# Editing a minibinder against an NAD(P)-binding domain

A phenylalanine on a loop stood out at this site on the NAD(P)-binding domain-containing protein from Pseudoleptotrichia goodfellowii, which also took in a strand edge and a helix face. All structures and outcomes here were computed, and none was measured.

Target: MKNSRLDYCVIRPTGFFSDISEIFKMAERGKVYLFGKGEYRMNPIHGEDLAEFCVNCIHSSEQELPVGGPEIFTQKELSQVAFKISGKKEKIVYISDKIRVLILKIGKFLMPKTKFGPVEFFLNAMSIDMVAPEYGKHKIEEYFEELKNQ

Starting 93-residue binder: MSKKERKRLIKELRDYFGKNFPAILLDIFEKAKEDGDDDVNRLIIEIPDADTGKIVEIELYFDLEIGYYEIKSGDLDIVFDDDDIEEYRKYLN

Co-folded model of the target and the binder:
């Protein structure tokens, strides 16, 4: 099929800073729970950086543009940053992946969908790498400092 | 747009997109206005739906010359003008 004209592109952000705020909240409470070895990677993007990227790409000749933030972290590294900023002693509890699967099965049966959906999304996201080309200037430490001072 | 219509529209955005995306969508329109681009523009953003894991397509269409901004996703089709963009930030924060 002939690709004759494109007036737009498809932007695929890998994830947002707001998606990881729960890790910071866990660190503030004293423990972060991670499944497996905590080695899957991610580079979420700040909303302002995403907006800038989108506007800059309006006239792009590329049809599909994945995008992530400027920093790639493992889940362990992200948790360590959260403990550093919260001022809490690092305590990461690693949970067998079999338990993650069990929680998914039981939670779908026992919990209302509106309460379990976000948990299910989070649990699935922790089982894969979520890395895209780096863009932007906003750093995770700054975001966690904003959350701390709320 | 009246206060009542604005409040209803903001509620509709939050009900449809949840907490994560309405501010980002408005940031895109605000950034486009700041850059002074005057042509008709269209973008598609694909994000996973937290509840289903399916890809949600969000189509943004805007004409900065006449102050026309449109968000389409599934059954949602919302249109803003320039004043709406400036006012909606207050309701999302």
């Amino acid at each position: 099929m002939k690709n004759s004209r494109l007036d737009y592109c498809v932007i695929r952000p890998t994830g947002f800073f707001s998606d990881i705020s729960e890790i910071f909240k866990m660190a503030e409470r004293g423990k972060v729970y991670l499944f497996g070895k905590g080695e899957y990677r991610m580079n979420p993007i700040h909303g302002e950086d995403l907006a800038e990227f989108c506007v800059n790409c309006i006239h792009s000749s590329e049809q599909e543009l994945p995008v992530g933030g400027p920093e790639i972290f493992t889940q362990k590294e992200l948790s360590q940053v959260a403990f550093k900023i919260s001022g809490k002693k690092e305590k990461i509890v690693y949970i067998s992946d079999k338990i993650r699967v069990l929680i998914l099965k039981i939670g779908k049966f026992l919990m209302p969908k509106t309460k379990f959906g976000p948990v299910e999304f989070f649990l699935n996201a922790m089982s894969i790498d979520m890395v895209a080309p780096e863009y932007g200037k906003h750093k995770i430490e700054e975001y966690f400092e904003e959350l701390k001072n709320q | 747009m009246s206060k009542k219509e604005r409040k209803r529209l903001i509620k509709e955005l939050r009900d449809y997109f949840g907490k994560n995306f309405p501010a980002i969508l408005l940031d895109i329109f605000e950034k486009a206005k700041e850059d002074g681009d005057d042509d008709v523009n269209r973008l598609i953003i694909e994000i996973p739906d937290a509840d289903t894991g399916k890809i949600v397509e969000i189509e943004l269409y805007f004409d900065l010359e006449i102050g026309y901004y449109e968000i389409k996703s599934g059954d949602l089709d919302i249109v803003f003008d320039d004043d709406d963009i400036e006012e909606y930030r207050k309701y999302l924060n």

The binder's first strand paired with the target's Cys9 and Ile11, while its second helix lay against the target's Phe16 and the helix spanning Gly47 to Ile58. Each step edited the working design, the best so far, and was compared with it.

## Step 1: D35R/E59D

D35R/E59D scored above the starting design. On the binder's second helix, Asp35 had only grazed the target's Val55 and Asn56. The longer Arg35 packed against Val55 and hydrogen-bonded to Asn56. Binder position 59 made no lasting contact either way, so arginine was the likelier contributor. Both edits were kept.

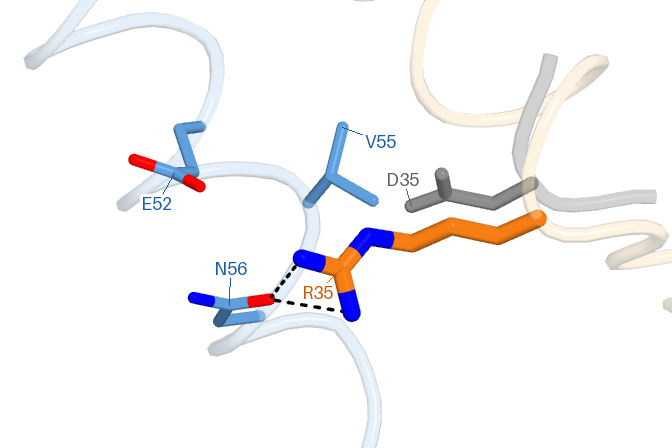
D35R near the target's Glu52, Val55 and Asn56, with the old side chain gray, the new one orange and target residues blue. These views use one predicted model apiece and draw its polar contacts as dashes; the text goes by what most predictions agree on, which may be fewer bonds.

## Step 2: R35I/E46A/F62R

The predicted effect of R35I/E46A/F62R was strongly negative. The variant could not be placed reliably, leaving only the old contacts as clues. Isoleucine could not supply Arg35's hydrogen bond, and alanine could not replace Glu46's salt bridge to the target's Arg12. Position 62 gained a charge beside the target's nonpolar Ile58. All three edits were dropped.

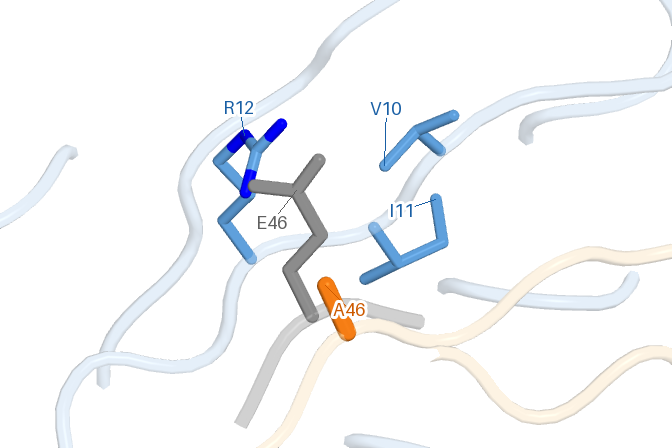
E46A beside the target's Val10, Ile11 and Arg12.

## Step 3: N20H/D27Y/K31Y

N20H/D27Y/K31Y scored below the working design. Along the binder's helix, His20 still touched the target's Ser18, and Tyr27 spread over Gly47, Glu48 and Ala51. Tyr31 retained the target's Glu52 and Val55 but lost Ala51. Giving up lysine's positive charge near Glu52 may have outweighed the added packing, and the set was discarded.

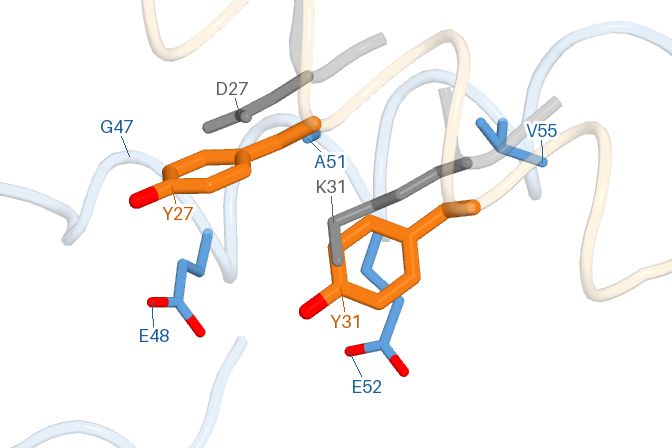
K31Y and D27Y with the target's Gly47, Glu48, Ala51, Glu52 and Val55.

## Step 4: I44D/E46K

I44D/E46K was predicted to bind more weakly. Both positions on the binder's first strand kept their backbone hydrogen bonds, and Asp44 added a hydrogen bond to the target's Tyr8. However, Lys46 replaced the salt bridge to the target's Arg12 with a like charge, and Asp44 put a carboxylate against nonpolar Val10. Either could explain the decline, and neither was retained.

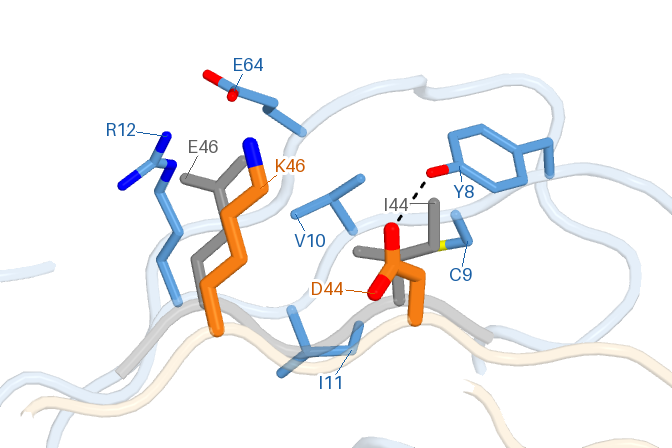
I44D and E46K along the target's Tyr8 to Arg12.

## Step 5: D39N/R42K/I45L

D39N/R42K/I45L had a negative predicted effect. The binder's loop residue 39 lost a faint touch on the target's His59, while Lys42 packed on Tyr8 as arginine had. Leu45 met the target's Ile11 instead of Pro13 and Cys54, although binder Ile47 picked up Pro13. Isoleucine's branching may have fitted better there. The edits were set aside.

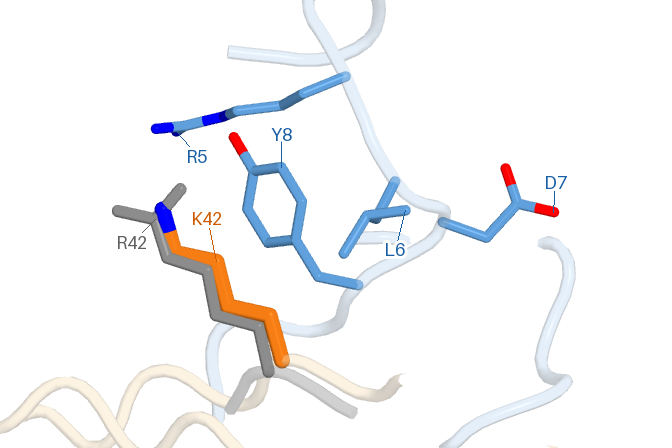
R42K near the target's Arg5, Leu6, Asp7 and Tyr8.

## Step 6: L43V/D49E/A50L

With L43V/D49E/A50L, the design scored below the working one. The smaller Val43 still reached the target's Cys54 and Ile58, Glu49 stayed clear of the target, and Leu50 on a binder loop packed against its Phe121. These contacts did not explain the loss. Nothing was carried forward.

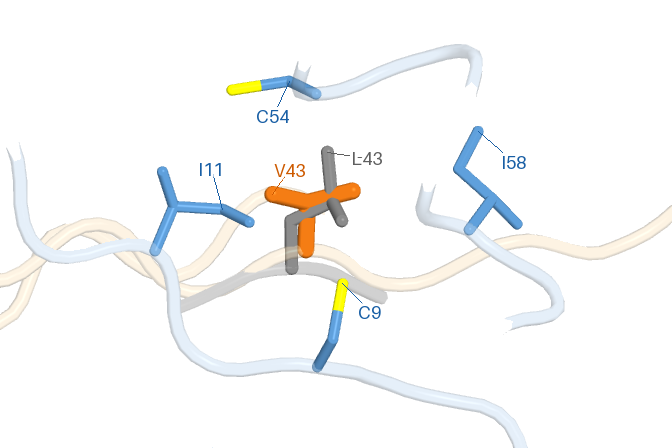
L43V among the target's Cys9, Ile11, Cys54 and Ile58.

## Step 7: D37Q/L43F

D37Q/L43F was predicted to bind more weakly. Gln37 lost the hydrogen bond that the binder's loop aspartate had made to the target's His59. Phe43 added the target's Cys57 to its contacts with Cys54 and Ile58. The missing bond or crowding by the ring may have been responsible, and both edits were rejected.

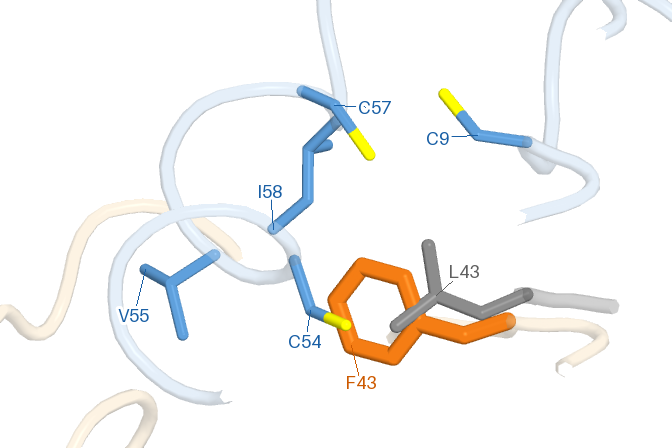
L43F with the target's Cys9, Cys54, Val55, Cys57 and Ile58.

## Step 8: R35D/I44K

The predicted effect of R35D/I44K was negative. Restoring the binder's Asp35 removed the hydrogen bond to the target's Asn56 and most of the contact with Val55. Lys44 preserved the strand pairing and the packing on the target's Tyr8 and Val10. This supported a role for Arg35 without isolating it, and the working design stood.

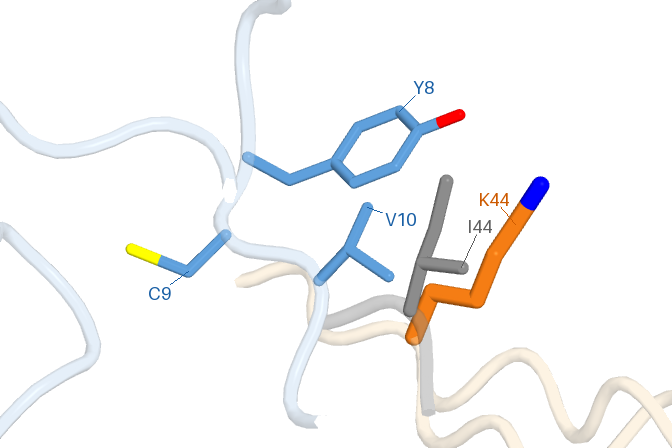
I44K against the target's Tyr8, Cys9 and Val10.

## Step 9: N20E/I47Y/F62W

N20E/I47Y/F62W was predicted to bind more tightly. Glu20 gained a hydrogen bond to the target's Ser18, and Tyr47 met Phe16 with an aromatic ring in place of isoleucine. On the binder's second strand, Trp62 packed against the target's Ile58, which phenylalanine had only brushed. Binder Leu43 lost that contact, and the hydrogen bond to the target's His59 passed from Asp37 to Asp38. Any of the three edits could have helped, and all entered the working design.

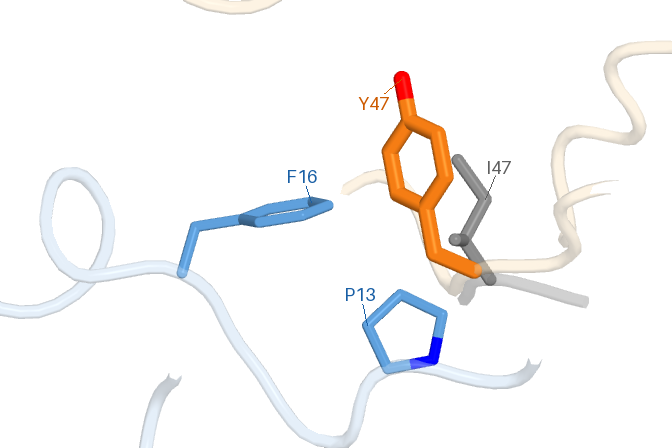
I47Y beside the target's Pro13 and Phe16.

## Step 10: F21V/I45Q

F21V/I45Q scored below the new working design. Val21 scarcely reached the target's Phe16, where the binder's phenylalanine had packed. Polar Gln45 gave up isoleucine's packing on the target's Pro13 and Cys54, and binder Asp38 lost hold of His59. Reduced nonpolar contact was a plausible cause, and the pair was dropped.

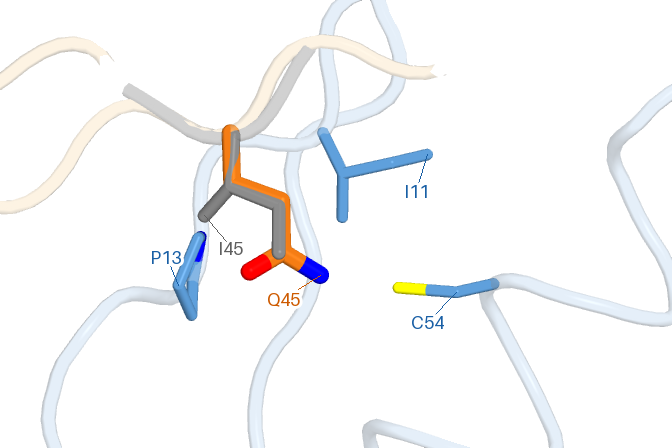
I45Q near the target's Ile11, Pro13 and Cys54.

## Step 11: D27Y/Y61E

D27Y/Y61E gave a negative predicted effect. Tyr27 replaced a like-charge approach to the target's Glu48 with a hydrogen bond and packed on Ala51. Yet binder Lys31 lost the target's Ala51 and Glu52, and Glu61 on the second strand gave up tyrosine's contact with the target's Leu6. Those losses may have outweighed the gain, and neither edit stayed.

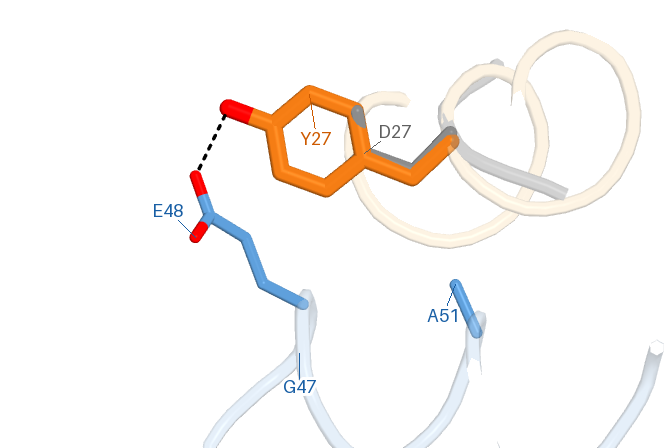
D27Y facing the target's Gly47, Glu48 and Ala51.

## Step 12: P48W/G53L

P48W/G53L scored about level with the working design. Trp48 packed on the target's Phe121 as proline had, while Leu53 lost glycine's faint contacts nearby. Binder Asp51 gained the target's Gly117, but Ala50 lost Phe121. The extra bulk seemed only to rearrange contacts and was not adopted.

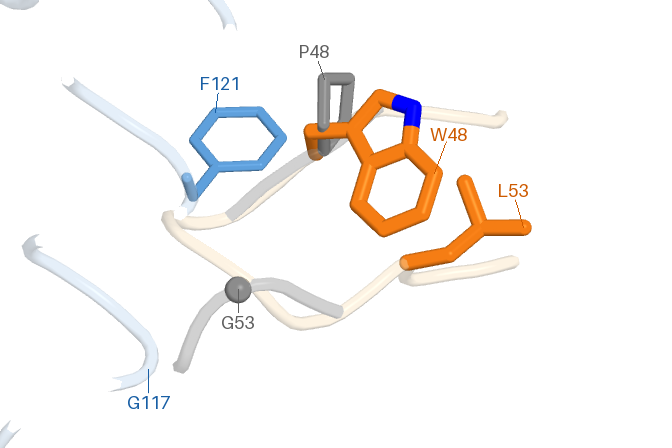
P48W and G53L near the target's Gly117 and Phe121.

## Step 13: E20N/D27V

E20N/D27V was predicted to bind more weakly. Returning to Asn20 cost the binder its hydrogen bond to the target's Ser18. Val27 removed the like charge near the target's Glu48 and packed on Ala51, apparently without compensating. Glu20 and Asp27 remained.

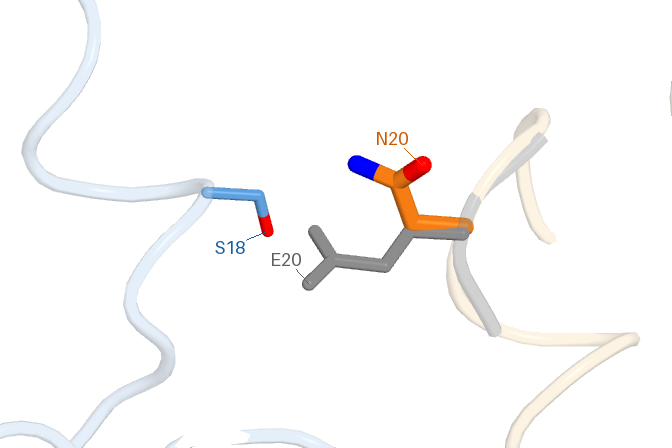
E20N beside the target's Ser18.

## Step 14: F21Q/I24T

The predicted effect of F21Q/I24T was positive. Gln21 made only glancing contact with the target's Phe16, and Thr24 left that ring while keeping Gly47 and Leu50. Fewer contacts did not explain the gain, though smaller helix residues may have left binder Tyr47 more room at Phe16. The result also suggested that I45Q had been the costlier edit in step 10. Both edits were kept.

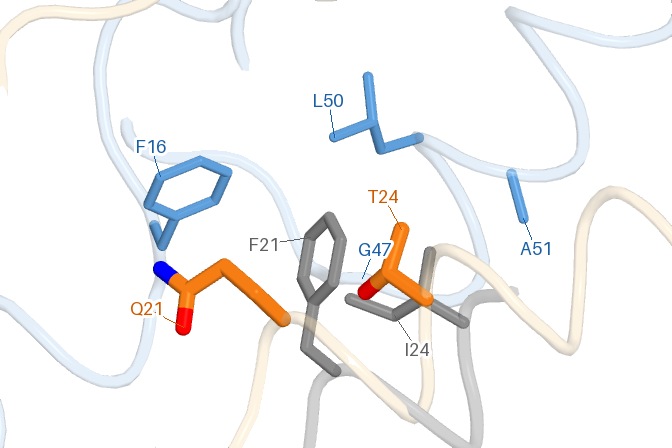
I24T and F21Q with the target's Phe16, Gly47, Leu50 and Ala51.

## Step 15: L43E/I44M

L43E/I44M scored far below the working design, and no dependable binding arrangement emerged. Binder Leu43 had packed on the target's Cys54, and Ile44 had anchored the strand pairing. Glutamate probably brought a charge into a nonpolar pocket, though methionine's share could not be separated. Both were discarded.

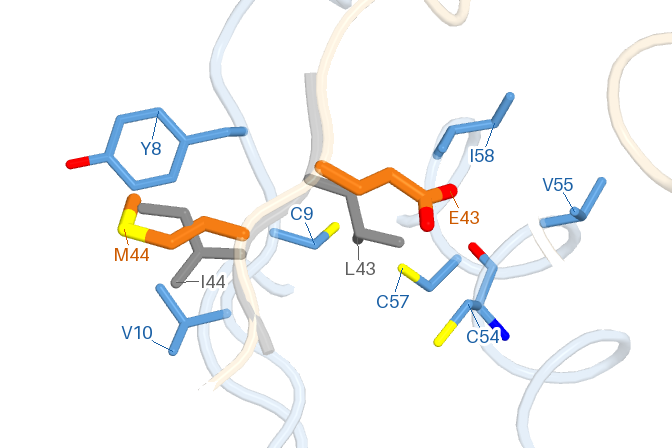
I44M and L43E laid onto the earlier design's pose, near the target's Tyr8, Val10, Cys54 and Ile58.

## The resulting design

The best design came from step 14 and carried N20E/F21Q/I24T/D35R/I47Y/E59D/F62W. It scored far above the start, with a confidently predicted interface.

Final binder: MSKKERKRLIKELRDYFGKEQPATLLDIFEKAKERGDDDVNRLIIEYPDADTGKIVEIDLYWDLEIGYYEIKSGDLDIVFDDDDIEEYRKYLN

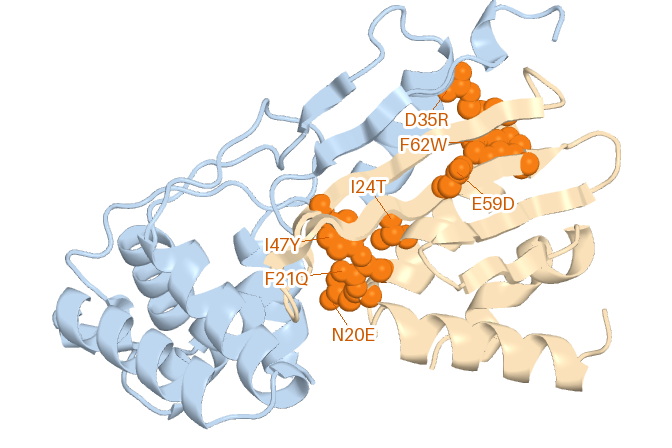
The whole final complex, with the target pale blue, the binder pale orange and side chains that differ from the start as orange spheres.

## What this target wants

The predictions favored a binder strand paired with the target's Cys9 and Ile11. It carried aliphatic side chains at 43 to 45, Glu46 opposite the target's Arg12, and Tyr47 against Pro13 and Phe16. On the neighboring strand, the large ring of Trp62 covered the target's Ile58.

On the binder's helix, they favored Glu20 by the target's Ser18, modest polar residues at 21 and 24, nonpolar Ile28 on Ala51 and Cys54, and long basic residues at 31 and 35 reaching Glu52, Val55 and Asn56. A loop aspartate met the target's His59.

The predictions disfavored variants with charged or polar residues at binder positions 43 to 45, or without the acid at 46 or the arginine at 35. Replacing Asp27 or adding bulk near the target's Phe121 brought no net gain. Because edits always came in groups, each single-residue preference remained an inference.